# Minibinder substitutions against a DjlA domain protein

The target is the co-chaperone DjlA N-terminal domain-containing protein from Sandaracinus amylolyticus.

Target sequence: MLDDRLTADERRALLFLMTSVALADGKLSDSEVRFVQRLALPVGIEVGELLAMVDEAHEGELCARLARPVAARIAVLELLRLAHVDDVYTHVEEAAIHELATRLGVDLARVEKLESWVRREWQLLSEGRRLVDEG

Starting binder sequence: MKITIEEIIKQLSLMEGVIQEFIDFLEEAKEKGLSPEEVIKGYKRFSRRLNAMIDLLARQIKAN

The predicted pose of the binder on its target:
């Protein structure tokens, strides 16, 4: 939804940042793969290709391609959503996302608001899943 | 969602590229005299990337 407000170049940069963050604390889970693949569909990149190319561009270059303020905020939001996709939010992921947010020029107060919103989104999705499941 | 032989070969070819990138990194490390810590850090990064690619392919094959 909000990711459709990114240009193709911005979306590509975000996908590489997401891959780099996910690799920081281990391998991509099935949930993380599905999340990344959904965002990659409009630009025709497969997750295997992201992994194969992730270290060709430096983090500073990727962040520079997301310098537009709205794009930077969307990038932080999507990074936070990725980190929460499988109910595990590690200190490694948190540190990586906070460092990237600083580099993207997104202040701490806004990061905290985006993170709070992501937690609420996750809670609503969990509730919806429980209401669908009998038991 | 059945993976084809052509797709398997494609993914393995991507992995060959990553392995070549690491070989090039080792040559650069030797030429520039990188510290042991810098070399191990680079190895860990390439190892995570390669293992993630292997795990991704293995899951796709198992799903068949």
């Amino acid at each position: 939804m909000l990711d459709d407000r990114l240009t193709a170049d911005e979306r590509r940069a975000l996908l590489f940042l997401m891959t780099s963050v996910a690799l920081a604390d281990g391998k991509l889970s099935d949930s993380e793969v599905r999340f990344v693949q959904r965002l990659a569909l409009p630009v025709g990149i497969e997750v295997g290709e992201l992994l194969a190319m992730v270290d060709e561009a430096h983090e500073g270059e990727l962040c520079a391609r997301l310098a537009r303020p709205v794009a930077a905020r969307i990038a932080v939001l999507e990074l936070l959503r990725l980190a929460h996709v499988d109910d595990v939010y590690t200190h490694v992921e948190e540190a990586a996302i906070h460092e990237l947010a600083t580099r993207l020029g997104v202040d701490l107060a806004r990061v905290e608001k985006l993170e709070s919103w992501v937690r609420r989104e996750w809670q609503l999705l969990s509730e919806g899943r429980r209401l669908v499941d009998e038991g | 969602m059945k993976i084809t032989i052509e797709e398997i070969i494609k993914q393995l070819s991507l992995m060959e590229g990553v392995i070549q990138e690491f070989i090039d990194f080792l040559e650069e490390a030797k030429e520039k005299g990188l510290s042991p810590e810098e070399v191990i850090k680079g190895y860990k990064r390439f190892s995570r990337r390669l293992n993630a690619m292997i795990d991704l392919l293995a899951r796709q094959i198992k799903a068949n």

Nothing here is measured in a lab: every structure is computed, and each effect is judged from the predicted interface.

Round 1. V18K and E21R enter the first helix of the starting binder, the initial baseline. Binder V18 rests against target A52, and binder E21 lies near the like-charged target D55. After these substitutions, the binder shows a large predicted loss in affinity. No reliable pose emerges, so contacts cannot explain the loss, and neither substitution can be singled out.

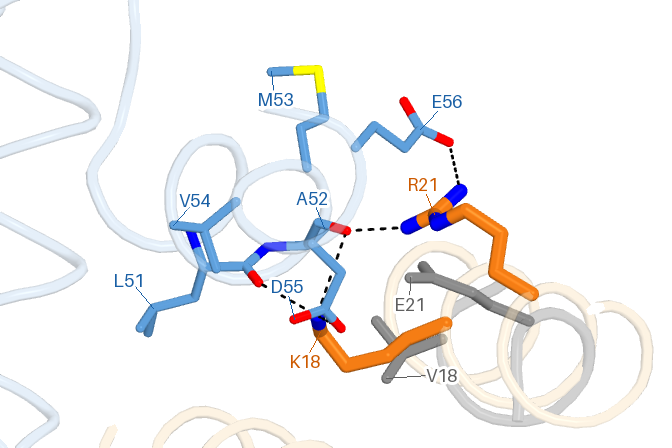
V18K and E21R beside target residues L51 through E56, with old side chains gray, new ones orange and target residues blue. Only one of the repeated predictions is pictured each time, with dashes for its possible hydrogen bonds; only those that persist from model to model count as bonds in the text.

Round 2. R49K, M53Q and R59N alter the second helix. Binder R49 forms a salt bridge with target D55 and hydrogen bonds to the backbone of target L51 and A52, both of which binder M53 touches. Binder R59 pairs with target D30 and bonds to the target L28 backbone. Modelled against the target, this variant loses affinity. K49 bonds to the backbone of target A52 and V54, Q53 touches only target L51, and N59 hydrogen bonds to target D30. The loss of both salt bridges is a likely cause.

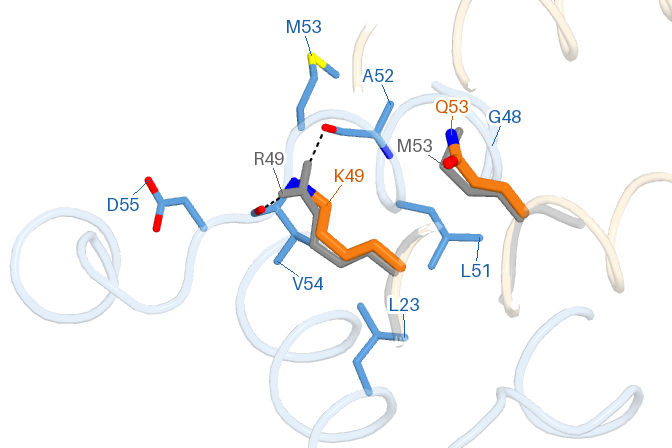
R49K and M53Q near target L51, A52, V54 and D55.

Round 3. R49S alone replaces the binder arginine that reaches target L51, A52, V54 and D55. Owing to this substitution, the predicted complex weakens greatly. The binder has no dependable placement, plausibly because serine is too short and lacks the charge to take over the arginine's role.

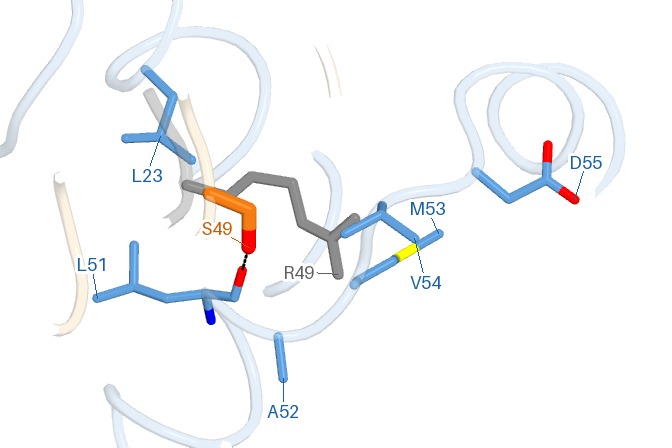
R49S near target L23, L51, A52, V54 and D55.

Round 4. G42R accompanies R49S. Binder G42, in the second helix, has no consistent target contact, while R49 holds target D55 and the nearby backbone. Predicted affinity is lower than the baseline's. S49 only grazes the target, but R42 forms a salt bridge with target D55, and binder E21 now meets target E56. The loss is milder than with R49S alone, suggesting that the new charge pair partly compensates.

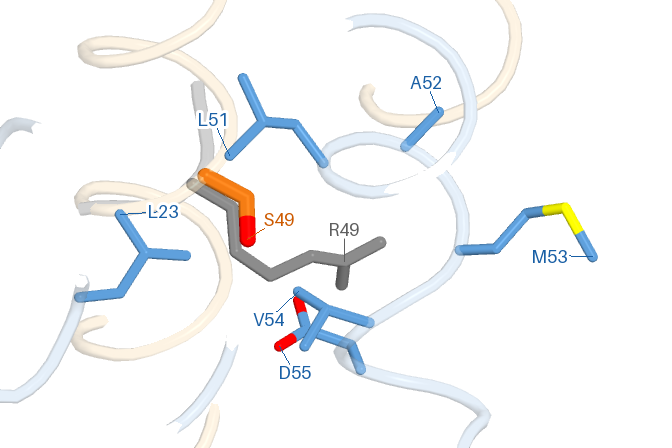
R49S with target L23 and L51 through D55.

Round 5. R45N, R49L and M53L come together. Binder R45 hydrogen bonds to target S20 and, like R49, pairs with target D55; binder M53 covers target L51 and A52. After these substitutions, expected affinity falls far below the baseline's. No trustworthy pose results. Removing both positive partners of target D55 may be responsible, though the three effects cannot be separated.

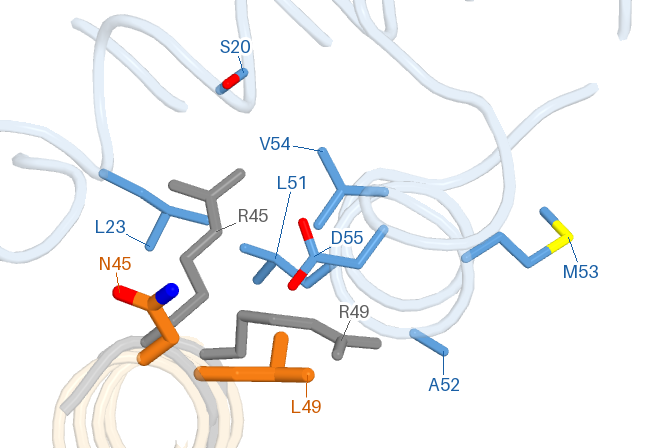
R49L and R45N laid onto the baseline's pose, near target S20, L23, L51 and D55.

Round 6. R45N is paired with M53W, changing the binder arginine that contacts target S20 and D55 and the methionine lying against target L51 and A52. Evaluated against the target, the variant shows a large computed loss in affinity. Its placement is uncertain. Tryptophan may be too bulky here, or the missing charge may matter, but there are no contacts to settle the question.

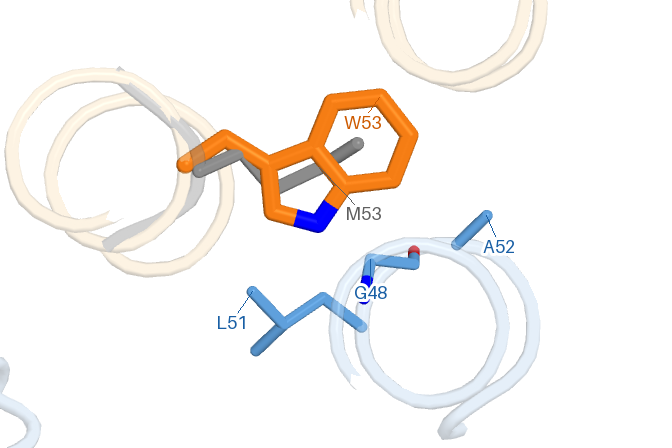
M53W near target G48, L51 and A52.

Round 7. R45K and R59K exchange two binder arginines for lysines. R45 engages target S20 and D55, and R59 engages target D30 and the L28 backbone. Owing to the pair, the modelled complex weakens. K45 hardly reaches target D55, while K59 keeps the salt bridge to target D30 but loses the backbone bond. Charge alone seems insufficient at one or both sites; arginine offers more reach and more hydrogen bond donors.

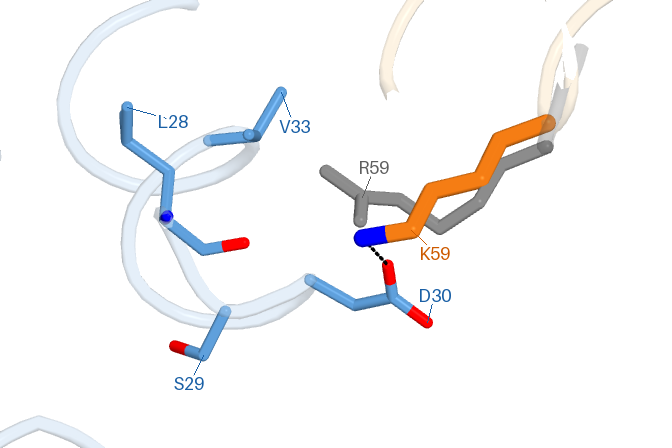
R59K near target L28, S29, D30 and V33.

Round 8. G42R alone adds a long side chain where the binder's glycine makes no lasting contact. Predicted affinity is similar to that of the baseline, which remains the starting design. R42 finds no steady partner, although binder R48 and R49 gain contacts with target G26 and L23, respectively. With binder R45 and R49 already at target D55, another arginine probably has little to add.

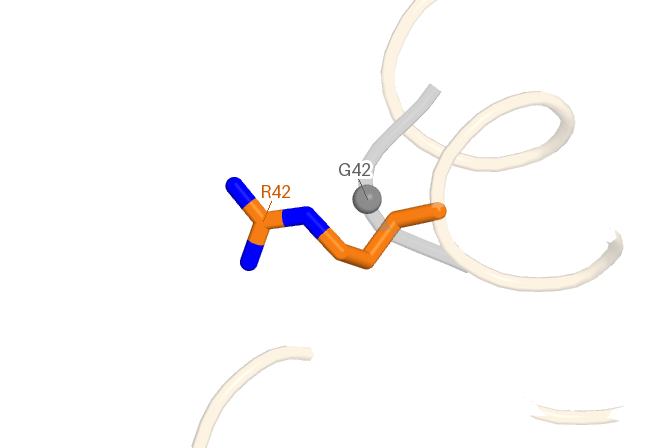
G42R, with no target residue close enough to be drawn.

Round 9. V18K, G42R and R49S are combined. Binder V18 touches target A52, G42 has no regular partner, and R49 holds target D55 and the L51 and A52 backbone. After these substitutions, the binder shows a predicted gain in affinity and becomes the baseline. K18 now makes the backbone bonds and salt bridge that R49 made. S49 hydrogen bonds to target D55, R42 only brushes it, and binder R45 loses its salt bridge there. V18K is the only difference from round 4, so it earns the credit in this setting. Lysine apparently fills the site that arginine vacates, whereas in round 1 the two may compete.

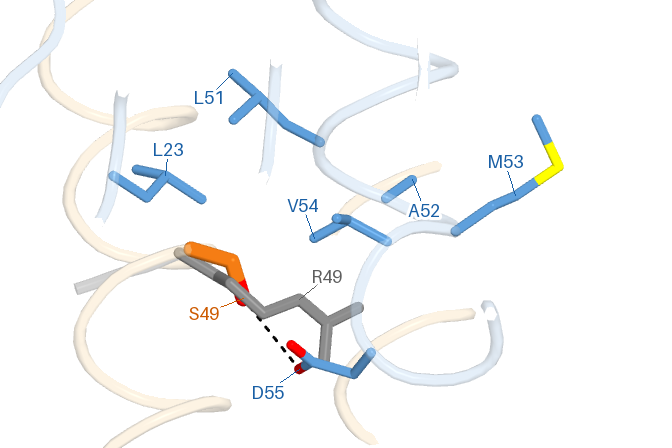
R49S alongside target L23, L51, A52, V54 and D55.

Round 10. D24N changes a first-helix binder residue with no steady target contact, and R45D replaces an arginine that leans on target D55 and bonds to its backbone. Modelled against the target, the variant gains affinity, and both substitutions carry forward. N24 still has no partner, D45 scarcely touches target D55, and binder R48 gains a bond to the target L23 backbone. These contacts do not readily explain the gain, especially with one aspartate placed near another.

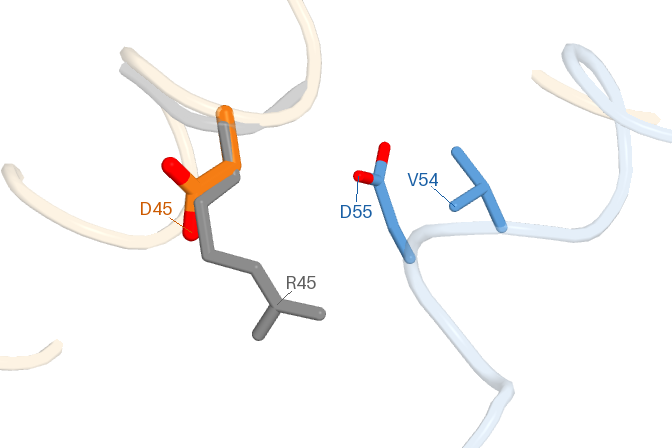
R45D near target V54 and D55.

Round 11. L14V and L56F change a binder leucine in each helix. L14 sits against target E49, and L56 against target V33 and V47. Owing to these substitutions, the predicted complex weakens sharply. No reliable pose is found. Valine may be too short or phenylalanine too large, but neither is tested alone.

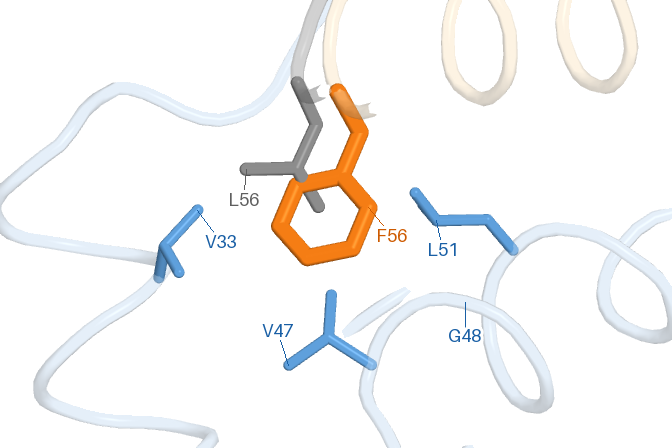
L56F near target V33, V47, G48 and L51.

Round 12. K18Y replaces the binder lysine that pairs with target D55 and bonds to the backbone of target L51 and A52. Computed affinity is far lower than the baseline's. The binder cannot be placed with confidence, probably because a neutral aromatic ring cannot reproduce the interactions of lysine's charged tip.

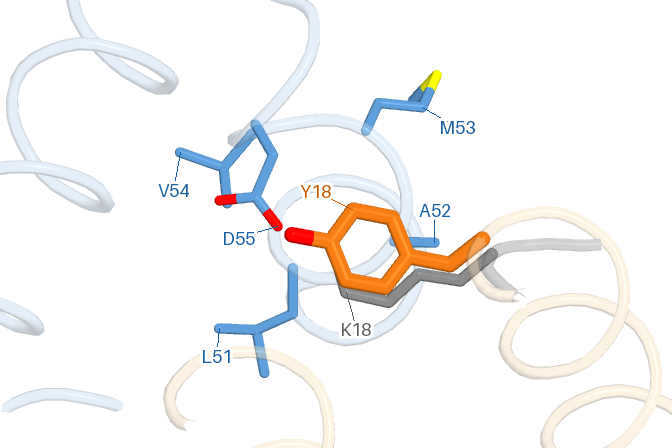
K18Y laid onto the baseline's pose, near target L51 through D55.

Round 13. E21R reverses the charge of a binder glutamate lying close to target E56. After this substitution, the binder shows a predicted gain in affinity and becomes the new baseline. R21 forms a salt bridge with target E56, lies against target M53 and bonds to the target A52 backbone. Turning repulsion into attraction likely outweighs the hydrogen bonds lost by binder R48 and S49. The same substitution is part of the large loss in round 1, so a combined result can hide a useful change.

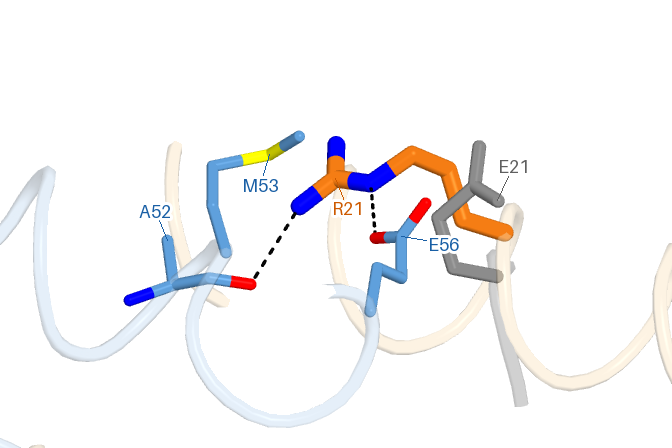
E21R near target A52, M53 and E56.

Round 14. K18H puts histidine in place of the binder lysine engaging target L51, A52 and D55. Assessed against the target, the variant has a large predicted loss in affinity. H18 keeps its contact and backbone bond with target A52 but loses the bond to target L51 and the salt bridge. Shorter and mostly neutral, histidine seems unable to serve the whole site.

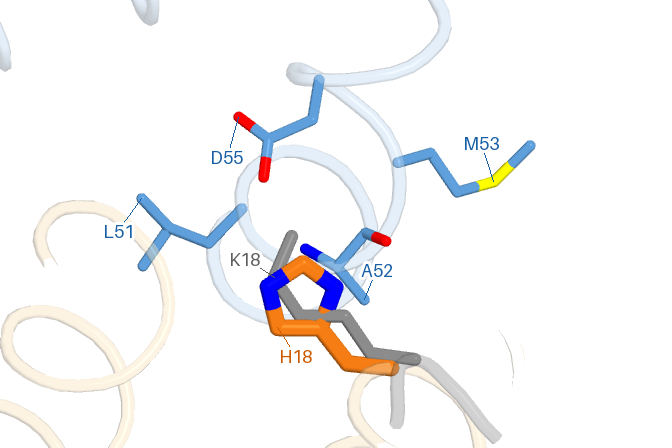
K18H near target L51, A52, M53 and D55.

Round 15. K18V and S49K move the lysine from the binder's first helix to its second. K18 holds target D55 and the nearby backbone, while S49 only skims target L23, L51, V54 and D55. Owing to the exchange, the modelled complex weakens greatly. K49 forms a salt bridge with target D55 and V18 touches target A52, but neither bonds to the backbone. This suggests that the salt bridge alone is not enough.

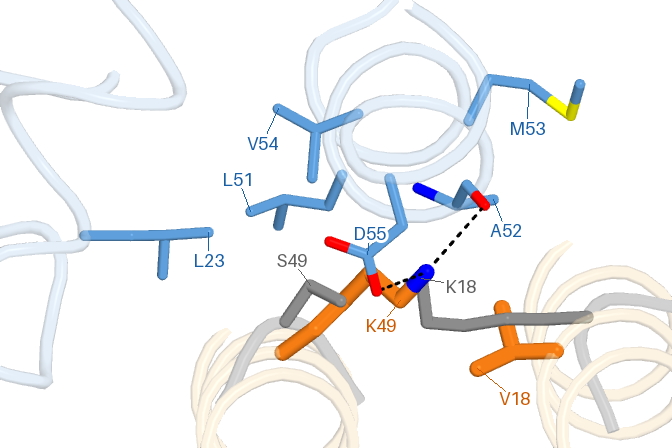
S49K and K18V near target L23, L51, A52 and D55.

Round 16. S49I puts a branched, nonpolar side chain where the binder's serine makes only light contact with target L23, L51, V54 and D55. Expected affinity is far lower than the baseline's. I49 settles against target L51, V54 and D55, but binder K18 loses its bond to target L51 and binder R48 its contact with target L23. The extra bulk probably disturbs these neighbours.

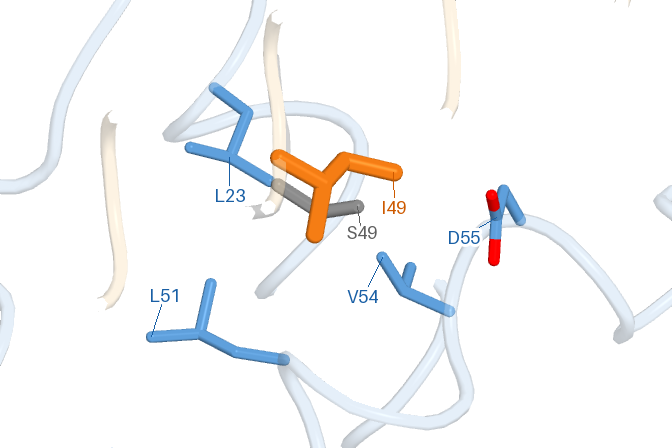
S49I near target L23, L51, V54 and D55.

Round 17. L56A shortens the binder leucine resting on target V33. After this substitution, the binder shows a predicted loss in affinity relative to the baseline. A56 makes no consistent target contact, so the likely cost is the hydrophobic packing that leucine supplies.

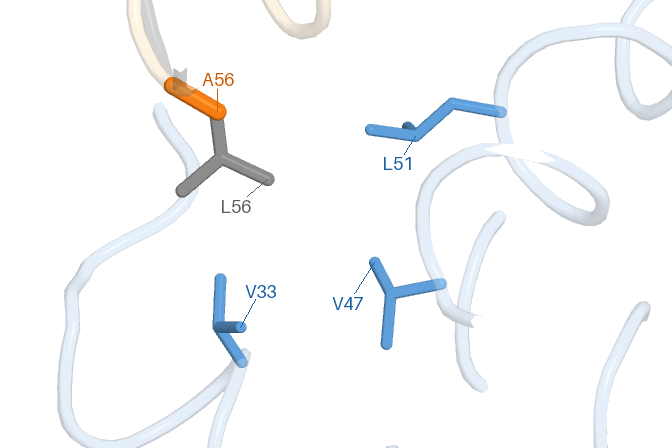
L56A near target V33, V47 and L51.

Round 18. K18Y is tried with R21 now in the binder, again replacing the lysine that contacts target L51, A52 and D55. Modelled against the target, the variant shows a large loss in affinity. Y18 touches target A52 and hydrogen bonds to target D55, but the salt bridge and backbone bonds are gone, and binder R21 loses contact with target M53. A neutral hydrogen bond appears to be a poor replacement.

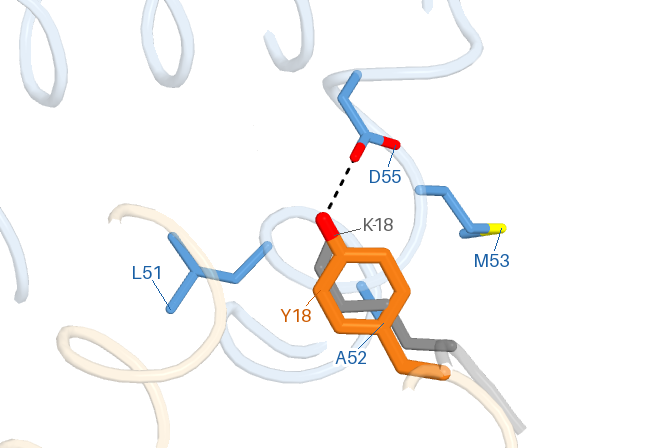
K18Y beside target L51, A52, M53 and D55.

The best design overall comes from round 13. It carries V18K, E21R, D24N, G42R, R45D and R49S, has a confidently modelled interface, and is predicted to bind far better than the start.

Final binder sequence: MKITIEEIIKQLSLMEGKIQRFINFLEEAKEKGLSPEEVIKRYKDFSRSLNAMIDLLARQIKAN

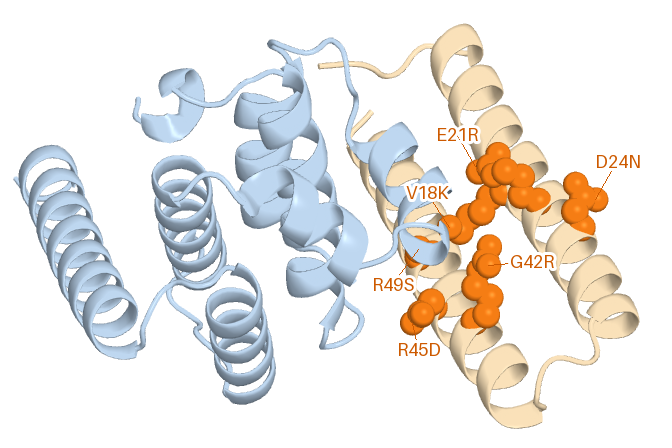
The whole final complex, with the target pale blue, the binder pale orange and side chains that differ from the start as orange spheres.

The predictions favor long, positive side chains that pair with the target's acidic residues while also hydrogen bonding to its backbone. Binder K18 does this at target D55, L51 and A52, binder R21 at target E56 and A52, and binder R59 at target D30 and L28. Binder R42 also reaches target D55 in the final model, though alone it makes little difference. Nonpolar contacts complete the interface: binder L56 on target V33, and binder A52 and M53 on target L51.

With K18 present, the predictions favor a small residue such as serine at binder position 49. They argue against histidine or tyrosine at binder position 18, glutamate at 21, alanine at 56, and removing R49 without another side chain to take over both its salt bridge and its backbone bonds.